# Fitting a minibinder to a SnoaL-like domain

The surface this binder covers is mostly helical, with small alanines, methionines and a proline bordered by polar and charged side chains. It belongs to a bacterial SnoaL-like domain-containing protein.

Target sequence: MSANALSNEQAVAMVQAAEMNFGSGNVPAILAGLTDDVVIQFADVPEIHGKTDAEKFLNARFSRQKNYQLKKTMRMLQGNMVGNFWAGTWEDAQTGRRMAGRGTEFWTVVDGRVKLWEATFNVWDADAGPKPAVL

Starting 92-residue minibinder: DDDDDDDDDDDSEEVTARFFIEYLIQQLRIIKKEGSSGAIASKGIAVLEKIKNSKNAKKVLKEAKKYYNSTMKKILAEELKSSSSSSSSSSS

This is the structural model for those sequences.
């Protein structure tokens, strides 16, 4: 069974919806966009499998990430794989600091829902600026 | 929203608006099927279907986003009530 190819319009719509759902911390809406057997590879977080663990991860994430001002832009589409770039700022409820970040994500889409979510990104203290690991 | 300049008379923008509204409806259908927020999702679907079928879908894209966000806020609030009262979340 091949995953159906997406049109450019469908890919843009998915990225725009994700921008709204993640920007509001809406875990039910995010989960609705994932397959039951989703795999999440989120930077250096241990690999997450299935909606139950995805929900735990997202709840933990948004318990800290507040006032998320997010921009996501669709960058690439190949068959059923969507690439997006994001940048945003938020407040860390645990430390009280303003954070910034940017990253690139690939989504493998099946039946309109993300089955594989690959994300790489960096985050830093917004007031201090980026803190590169390799420089 | 990334900008307010929606007055382009480009056919591709109308097609994009229609696909976006359809995608939002699809997300609500999943929530209706899977969650305790089915009534809230159903109301959102009905409003978005009406907007999608309007003659000027491009002009109403802002309105569709607004209704979707309002619907999702209600769904989030309802799911948080259910989540805070649920003590067993694994294995069922």
């Amino acid at each position: 069974m091949s995953a159906n190819a997406l049109s450019n319009e469908q890919a843009v719509a998915m990225v725009q919806a994700a921008e709204m759902n993640f920007g509001s911390g809406n875990v039910p809406a995010i989960l609705a966009g994932l397959t039951d057997d989703v795999v999440i590879q989120f930077a250096d977080v241990p690999e997450i499998h299935g909606k139950t663990d995805a929900e735990k991860f997202l709840n933990a994430r948004f318990s800290r990430q507040k006032n998320y001002q997010l921009k996501k832009t669709m960058r690439m589409l190949q068959g059923n794989m969507v690439g997006n770039f994001w940048a945003g700022t938020w407040e860390d409820a645990q430390t009280g600091r303003r954070m910034a970040g940017r990253g690139t994500e690939f989504w493998t889409v099946v039946d309109g829902r993300v089955k594989l979510w690959e994300a790489t990104f960096n985050v830093w203290d917004a007031d201090a600026g980026p803190k590169p690991a390799v420089l | 929203d990334d900008d307010d300049d929606d007055d382009d008379d480009d056919d591709s923008e109308e097609v994009t608006a229609r696909f976006f509204i359809e995608y939002l409806i699809q997300q609500l259908r999943i929530i209706k099927k899977e969650g305790s927020s089915g009534a809230i999702a159903s109301k959102g679907i009905a409003v978005l279907e009406k907007i999608k079928n309007s003659k000027n879908a491009k002009k109403v894209l802002k309105e569709a986003k607004k209704y979707y966000n309002s619907t999702m806020k209600k769904i989030l609030a309802e799911e948080l009530k259910s989540s805070s009262s649920s003590s067993s979340s694994s294995s069922s």

All structures and binding effects here are computed, not measured. Each mutant is made from, and compared with, the best design so far, called the parent. Residues belong to the binder unless marked as the target's.

## 1. D2E, Y23E, E34Y, Y68D

How does the starting design take these four mutations?

Prediction: Binding is weaker, with no reliable pose. In the parent, Y23 lies against target M14 and A17, and Y68 against target M20, so acids here plausibly clash with nonpolar surroundings. E34Y also removes the charge that pairs with target K51 and R113. D2 has no stable contact.

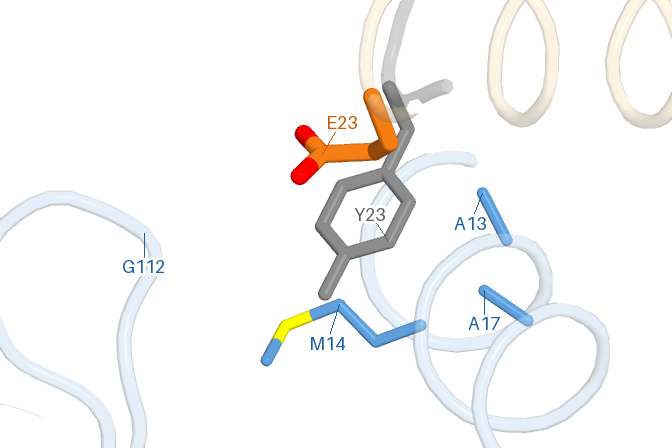
Y23E overlaid on the parent's pose near target A13, M14, A17 and G112, with the old side chain gray, the new orange and target residues blue. The close-ups each come from a single predicted structure, whose polar contacts are dashed; the description keeps to bonds found in a majority of the models.

## 2. F20Q, I30S

What follows from two polar replacements in helix 1?

Prediction: They are expected to reduce affinity, and the placement becomes uncertain. F20 covers target A13, Q16, A17 and M20, while I30 meets target A32 and R113. Losing the broadly packed ring may matter more, though neither mutation is tested alone.

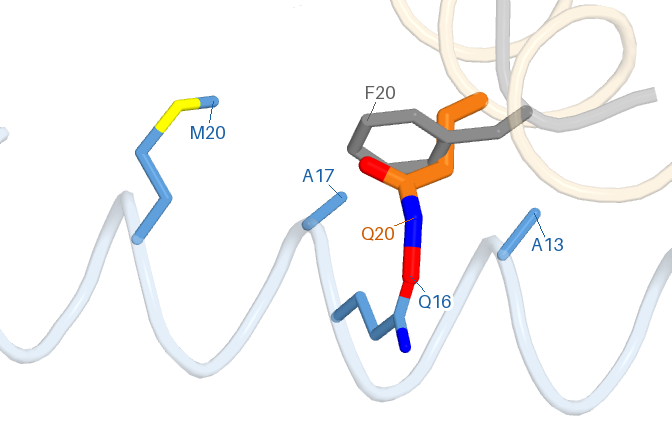
F20Q beside target A13, Q16, A17 and M20.

## 3. L24A, Q26E, I31A, L76A

What about three alanines and an added acid?

Prediction: The mutant scores below the parent and lacks a dependable pose. L24, I31 and L76 rest on target M20, A32 and P28, respectively, and alanine probably leaves gaps. Q26E puts negative charge where glutamine only grazes target D111 and G112.

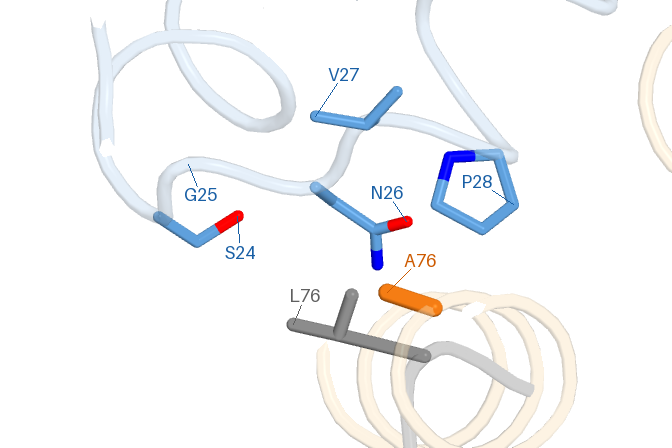
L76A overlaid on the parent's pose near target S24 through P28.

## 4. V15A, K65H

How do these mutations in helices 1 and 3 fare?

Prediction: Binding weakens, and no convincing complex emerges. V15 touches target E9, and K65 lies along target M20. Histidine's rigid ring may fit there less well than a flexible chain, but the contacts do not settle the cause.

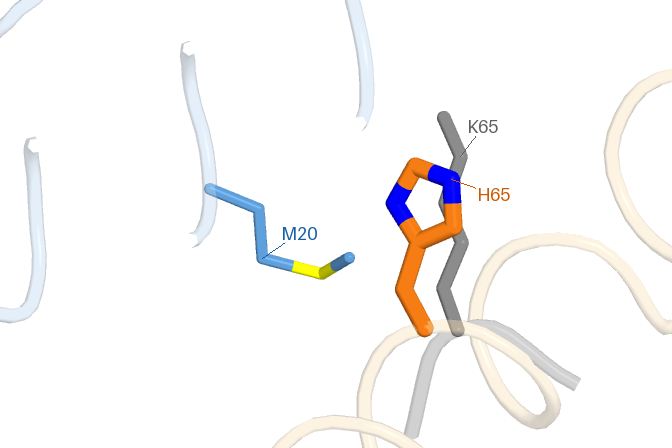
K65H beside target M20.

## 5. Y23F, E79L

What happens when a hydroxyl and a negative charge are removed?

Prediction: Binding is much stronger, and this mutant becomes the parent. The ring at 23 shifts from target M14 and A17 to A13 and M14. L79 keeps glutamate's contact with target P28. Both sites plausibly prefer nonpolar partners, which cost less to strip of water.

Elsewhere, S12 gains a hydrogen bond to target E9, T16 gains contact with target E9 and V12, and E34 loses its salt bridge to target R113.

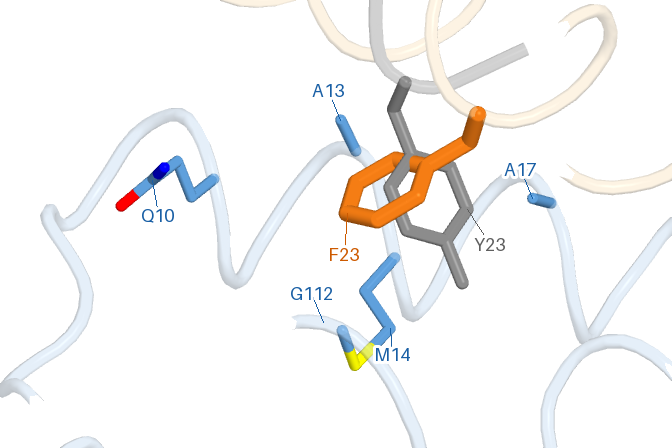
Y23F among target Q10, A13, M14, A17 and G112.

## 6. L24A, I31L

What comes of shortening one side chain and rebranching another?

Prediction: The mutant scores far below the parent. A24 no longer reaches target M20, and L31 keeps target A32 but loses P28. T16 also leaves target E9. A new hydrogen bond from Q27 to the backbone of target A29 apparently cannot offset the lost packing.

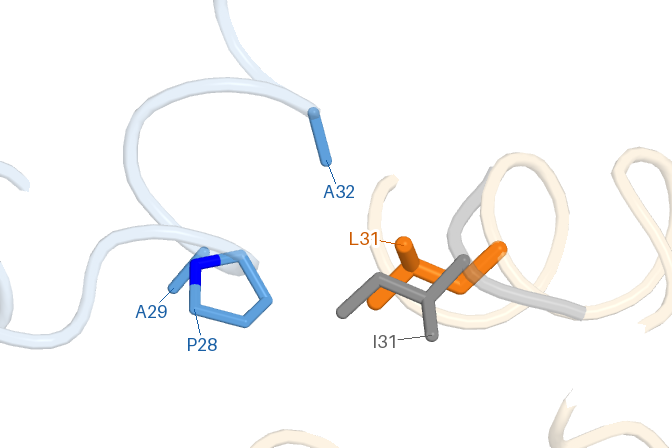
I31L near target P28, A29 and A32.

## 7. E34D, N69D

How does aspartate do at these two positions?

Prediction: Affinity is expected to fall sharply, and the pose is unresolved. E34 pairs with target K51 while sitting near the like-charged target D36, and a shorter acid may miss the lysine. N69 just brushes target M20, a nonpolar neighbor likely to disfavor an acid.

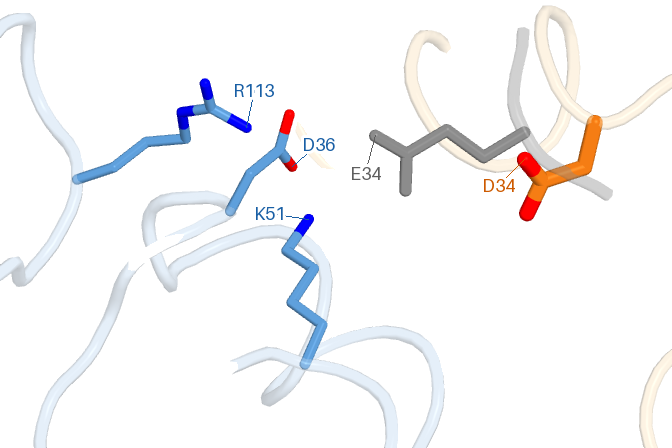
E34D overlaid on the parent's pose near target D36, K51 and R113.

## 8. E34Y, K65Y

What if tyrosines replace two charged residues?

Prediction: Binding is much weaker, without a trustworthy pose. Y34 cannot form the salt bridge to target K51, and Y65 may be too bulky where lysine lies against target M20. Their effects cannot be separated.

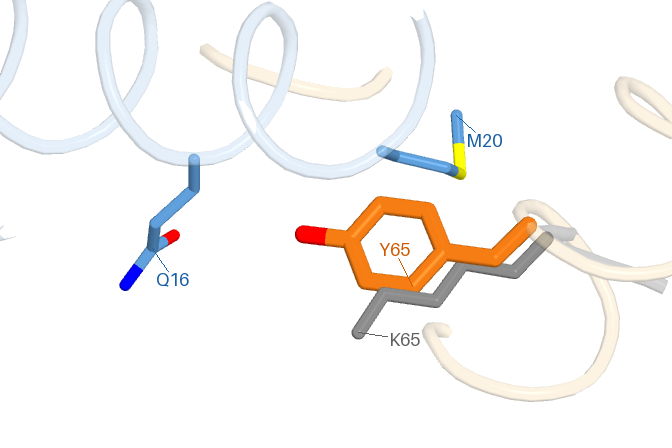
K65Y overlaid on the parent's pose near target Q16 and M20.

## 9. T16I, E49K, L61Q, N69L

What do mutations spread across all three helices do?

Prediction: Together they are expected to enhance affinity, and all four carry forward. I16 offers more hydrocarbon to threonine's partners, target E9, V12 and A13. Q61 forms a hydrogen bond to target Q16, where leucine had no lasting contact. L69 settles onto target M20, while position 49 stays off the interface.

F23 also gains target G112 and Y68 gains target A29, though S12 loses its hydrogen bond. No single mutation can take the credit.

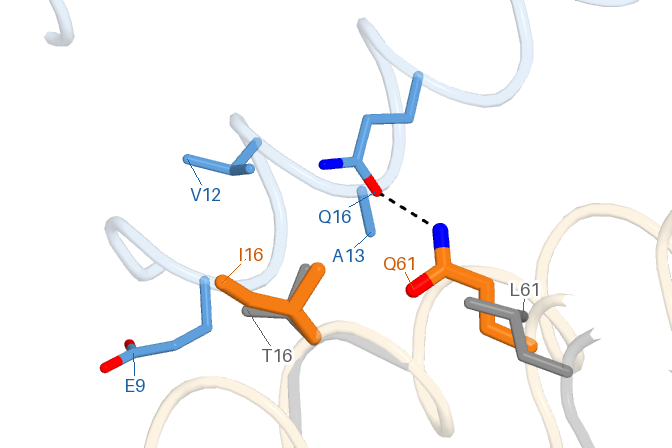
T16I and L61Q near target E9, V12, A13 and Q16.

## 10. F19L, Y68L

What results when two aromatic residues become leucines?

Prediction: This mutant scores well below the parent, with no assured placement. F19 lies on target E9 and Q10, and Y68 spans target M20 and A29. Leucine may be unable to cover that span as a ring does.

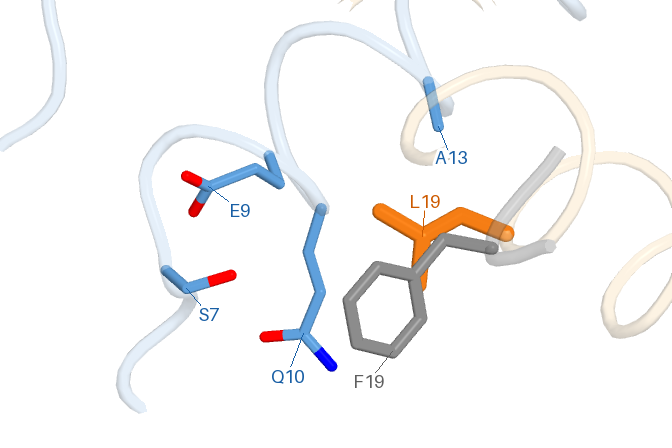
F19L overlaid on the parent's pose near target S7, E9, Q10 and A13.

## 11. E34D, S88A

How does E34D fare with a different companion?

Prediction: Binding is essentially unchanged, and the parent stays. D34 loses both the salt bridge to target K51 and the proximity to target D36. Position 88 makes no stable contact either way. The bridge therefore seems dispensable, which points toward N69D in mutant 7, although the parents differ.

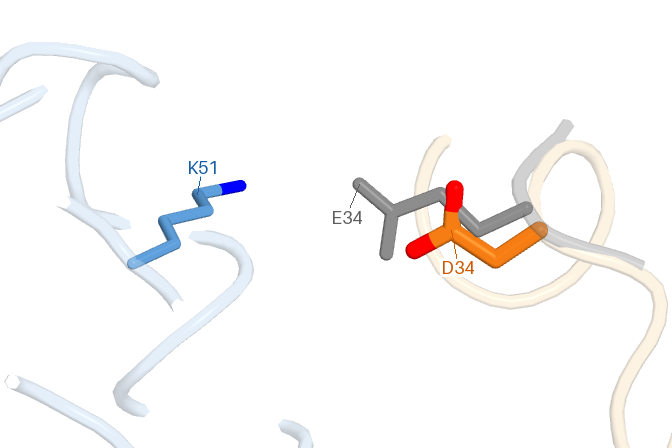
E34D near target K51.

## 12. L24F, M72A

What if one side chain grows while another shrinks?

Prediction: A large drop in affinity is expected. F24 keeps target M20 and adds A17. However, M72 covers target N26, P28 and A29, whereas A72 only skims N26. That lost coverage is the likelier cause, though crowding by F24 remains possible.

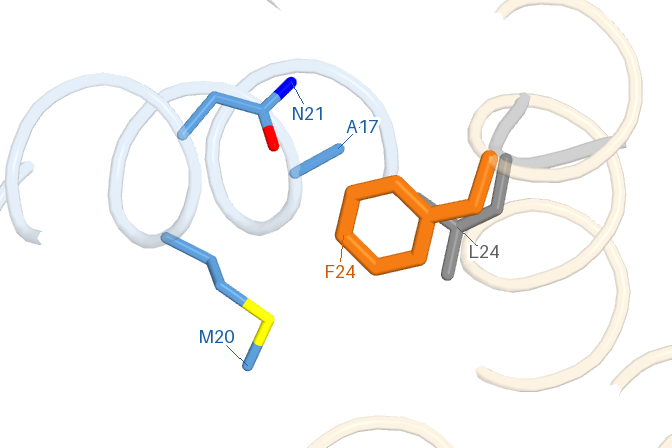
L24F near target A17, M20 and N21.

## 13. F19A, Y68F

What follows from removing one ring and another's hydroxyl?

Prediction: The mutant scores above the parent and replaces it. A19 gives up target E9 but keeps Q10, which F23 now reaches too. F68 retains target M20 and A29, perhaps suiting them better without a hydroxyl. Position 19 evidently needs no ring, suggesting that Y68L is the more harmful mutation in mutant 10.

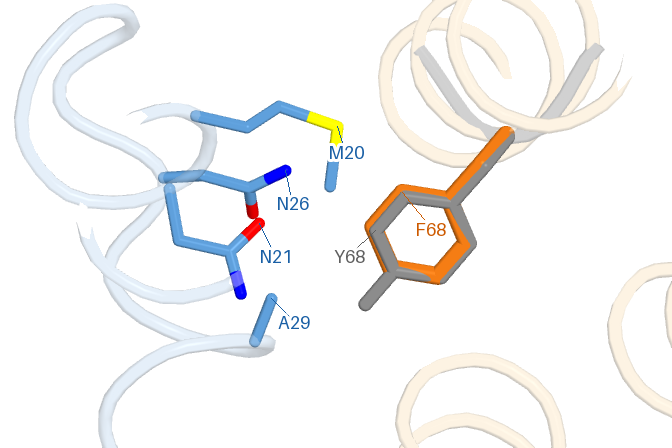
Y68F near target M20, N21, N26 and A29.

## 14. I30E, K65Q

What does adding an acid and removing a base do?

Prediction: Affinity holds about level, so the parent remains. E30 preserves isoleucine's contacts with target A32 and R113 and adds a salt bridge to the arginine. Q65 lies on target M20 as lysine does. The cost of dehydrating the new charge may cancel the bridge's benefit.

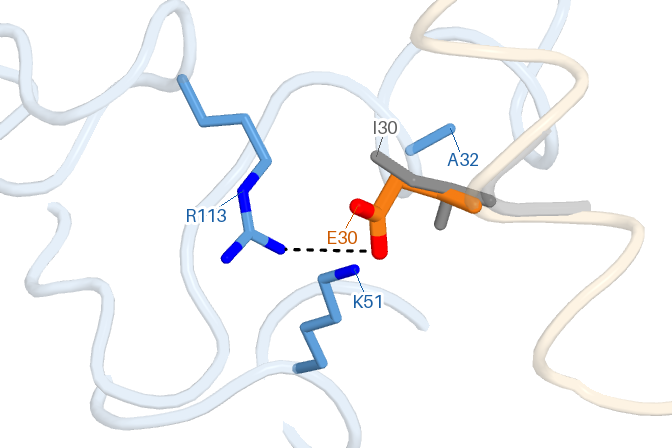
I30E near target A32, K51 and R113.

## 15. F20Y, Q61N, F68N, M72Q

How does the design respond to these four polar residues?

Prediction: Binding is far weaker, and no pose is well supported. F20, F68 and M72 cover the largely nonpolar target stretch from A17 to A29, where hydroxyls and amides probably lack partners. N61 may also be too short to keep the hydrogen bond to target Q16.

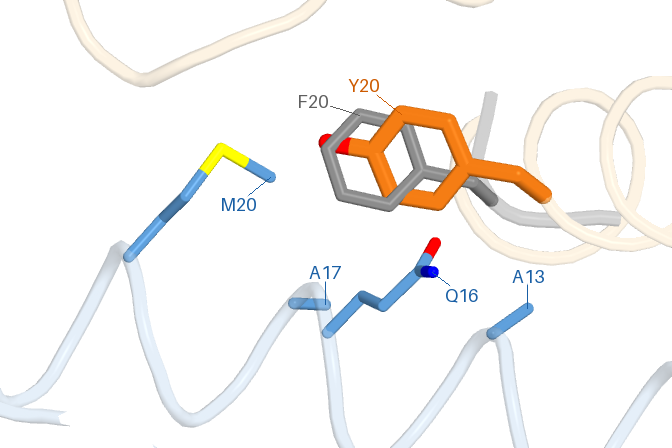
F20Y near target A13, Q16, A17 and M20.

## 16. V15A, I30E

What happens when these two earlier mutations are paired?

Prediction: The mutant scores about even with the parent and is not kept. A15 still touches target E9, E30 again pairs with target R113, and Q26 gains contact with target G112. This apparent tolerance casts suspicion on K65H in mutant 4 and F20Q in mutant 2.

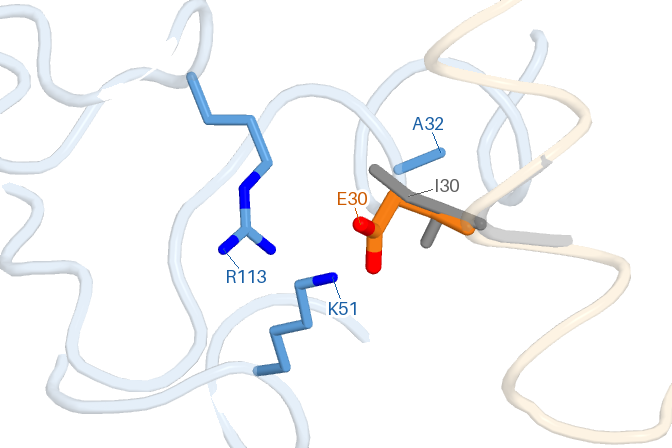
I30E beside target A32, K51 and R113.

## 17. I16R, A19G, F20W, F68L

What comes of enlarging two side chains and reducing two others?

Prediction: The set is expected to reduce affinity greatly, leaving the placement uncertain. R16 brings charge toward target V12 and A13, and G19 may loosen helix 1. W20 may be oversized against target Q16, A17 and M20, while L68 removes the ring spanning target M20 and A29.

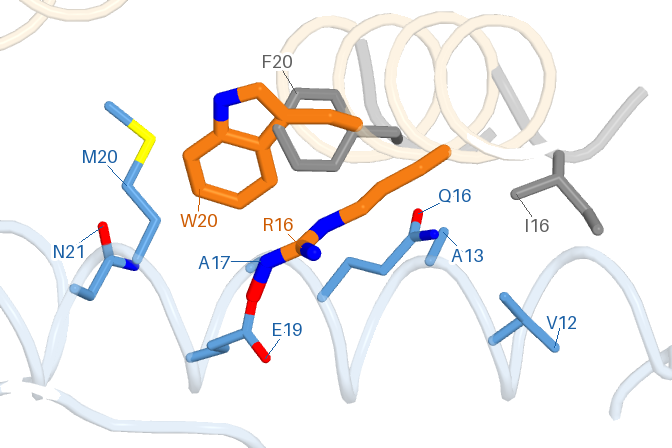
F20W and I16R near target V12, A13, Q16, A17, E19, M20 and N21.

## What this target wants

The best design is mutant 13, which carries T16I, F19A, Y23F, E49K, L61Q, Y68F, N69L and E79L. Its modelled interface is confident, and its predicted binding is much stronger than the starting design's.

Final sequence: DDDDDDDDDDDSEEVIARAFIEFLIQQLRIIKKEGSSGAIASKGIAVLKKIKNSKNAKKVQKEAKKYFLSTMKKILAELLKSSSSSSSSSSS

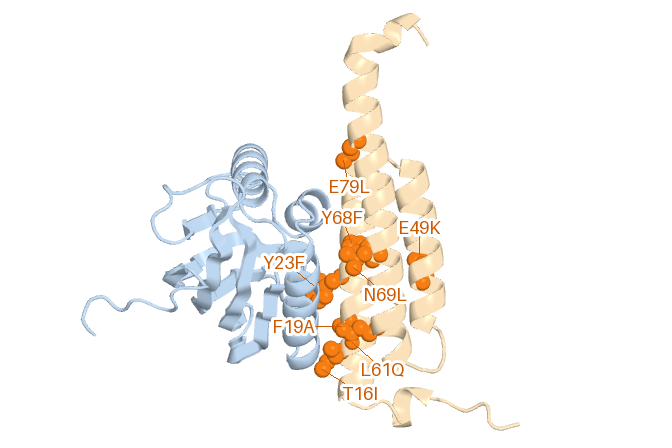
The final complex, with the target pale blue, the binder pale orange and side chains that differ from the start as orange spheres.

The predictions favor close nonpolar packing from helices 1 and 3, though every preference is inferred from combined mutations. I16, F20 and F23 cover the target helix around A13. L24, F68 and L69 surround target M20, while I31, M72, L76 and L79 gather around target P28.

At the edges, the predictions favor glutamine at 61 for its hydrogen bond and a flexible lysine or glutamine at 65. Alanine suffices at 15 and 19, and salt bridges from 30 or 34 bring no clear advantage.

They argue against acids at 23, 68 and 69, rings at 65, and replacing F20 with polar or larger residues. They also disfavor losing the ring at 68 or shortening L24 and M72.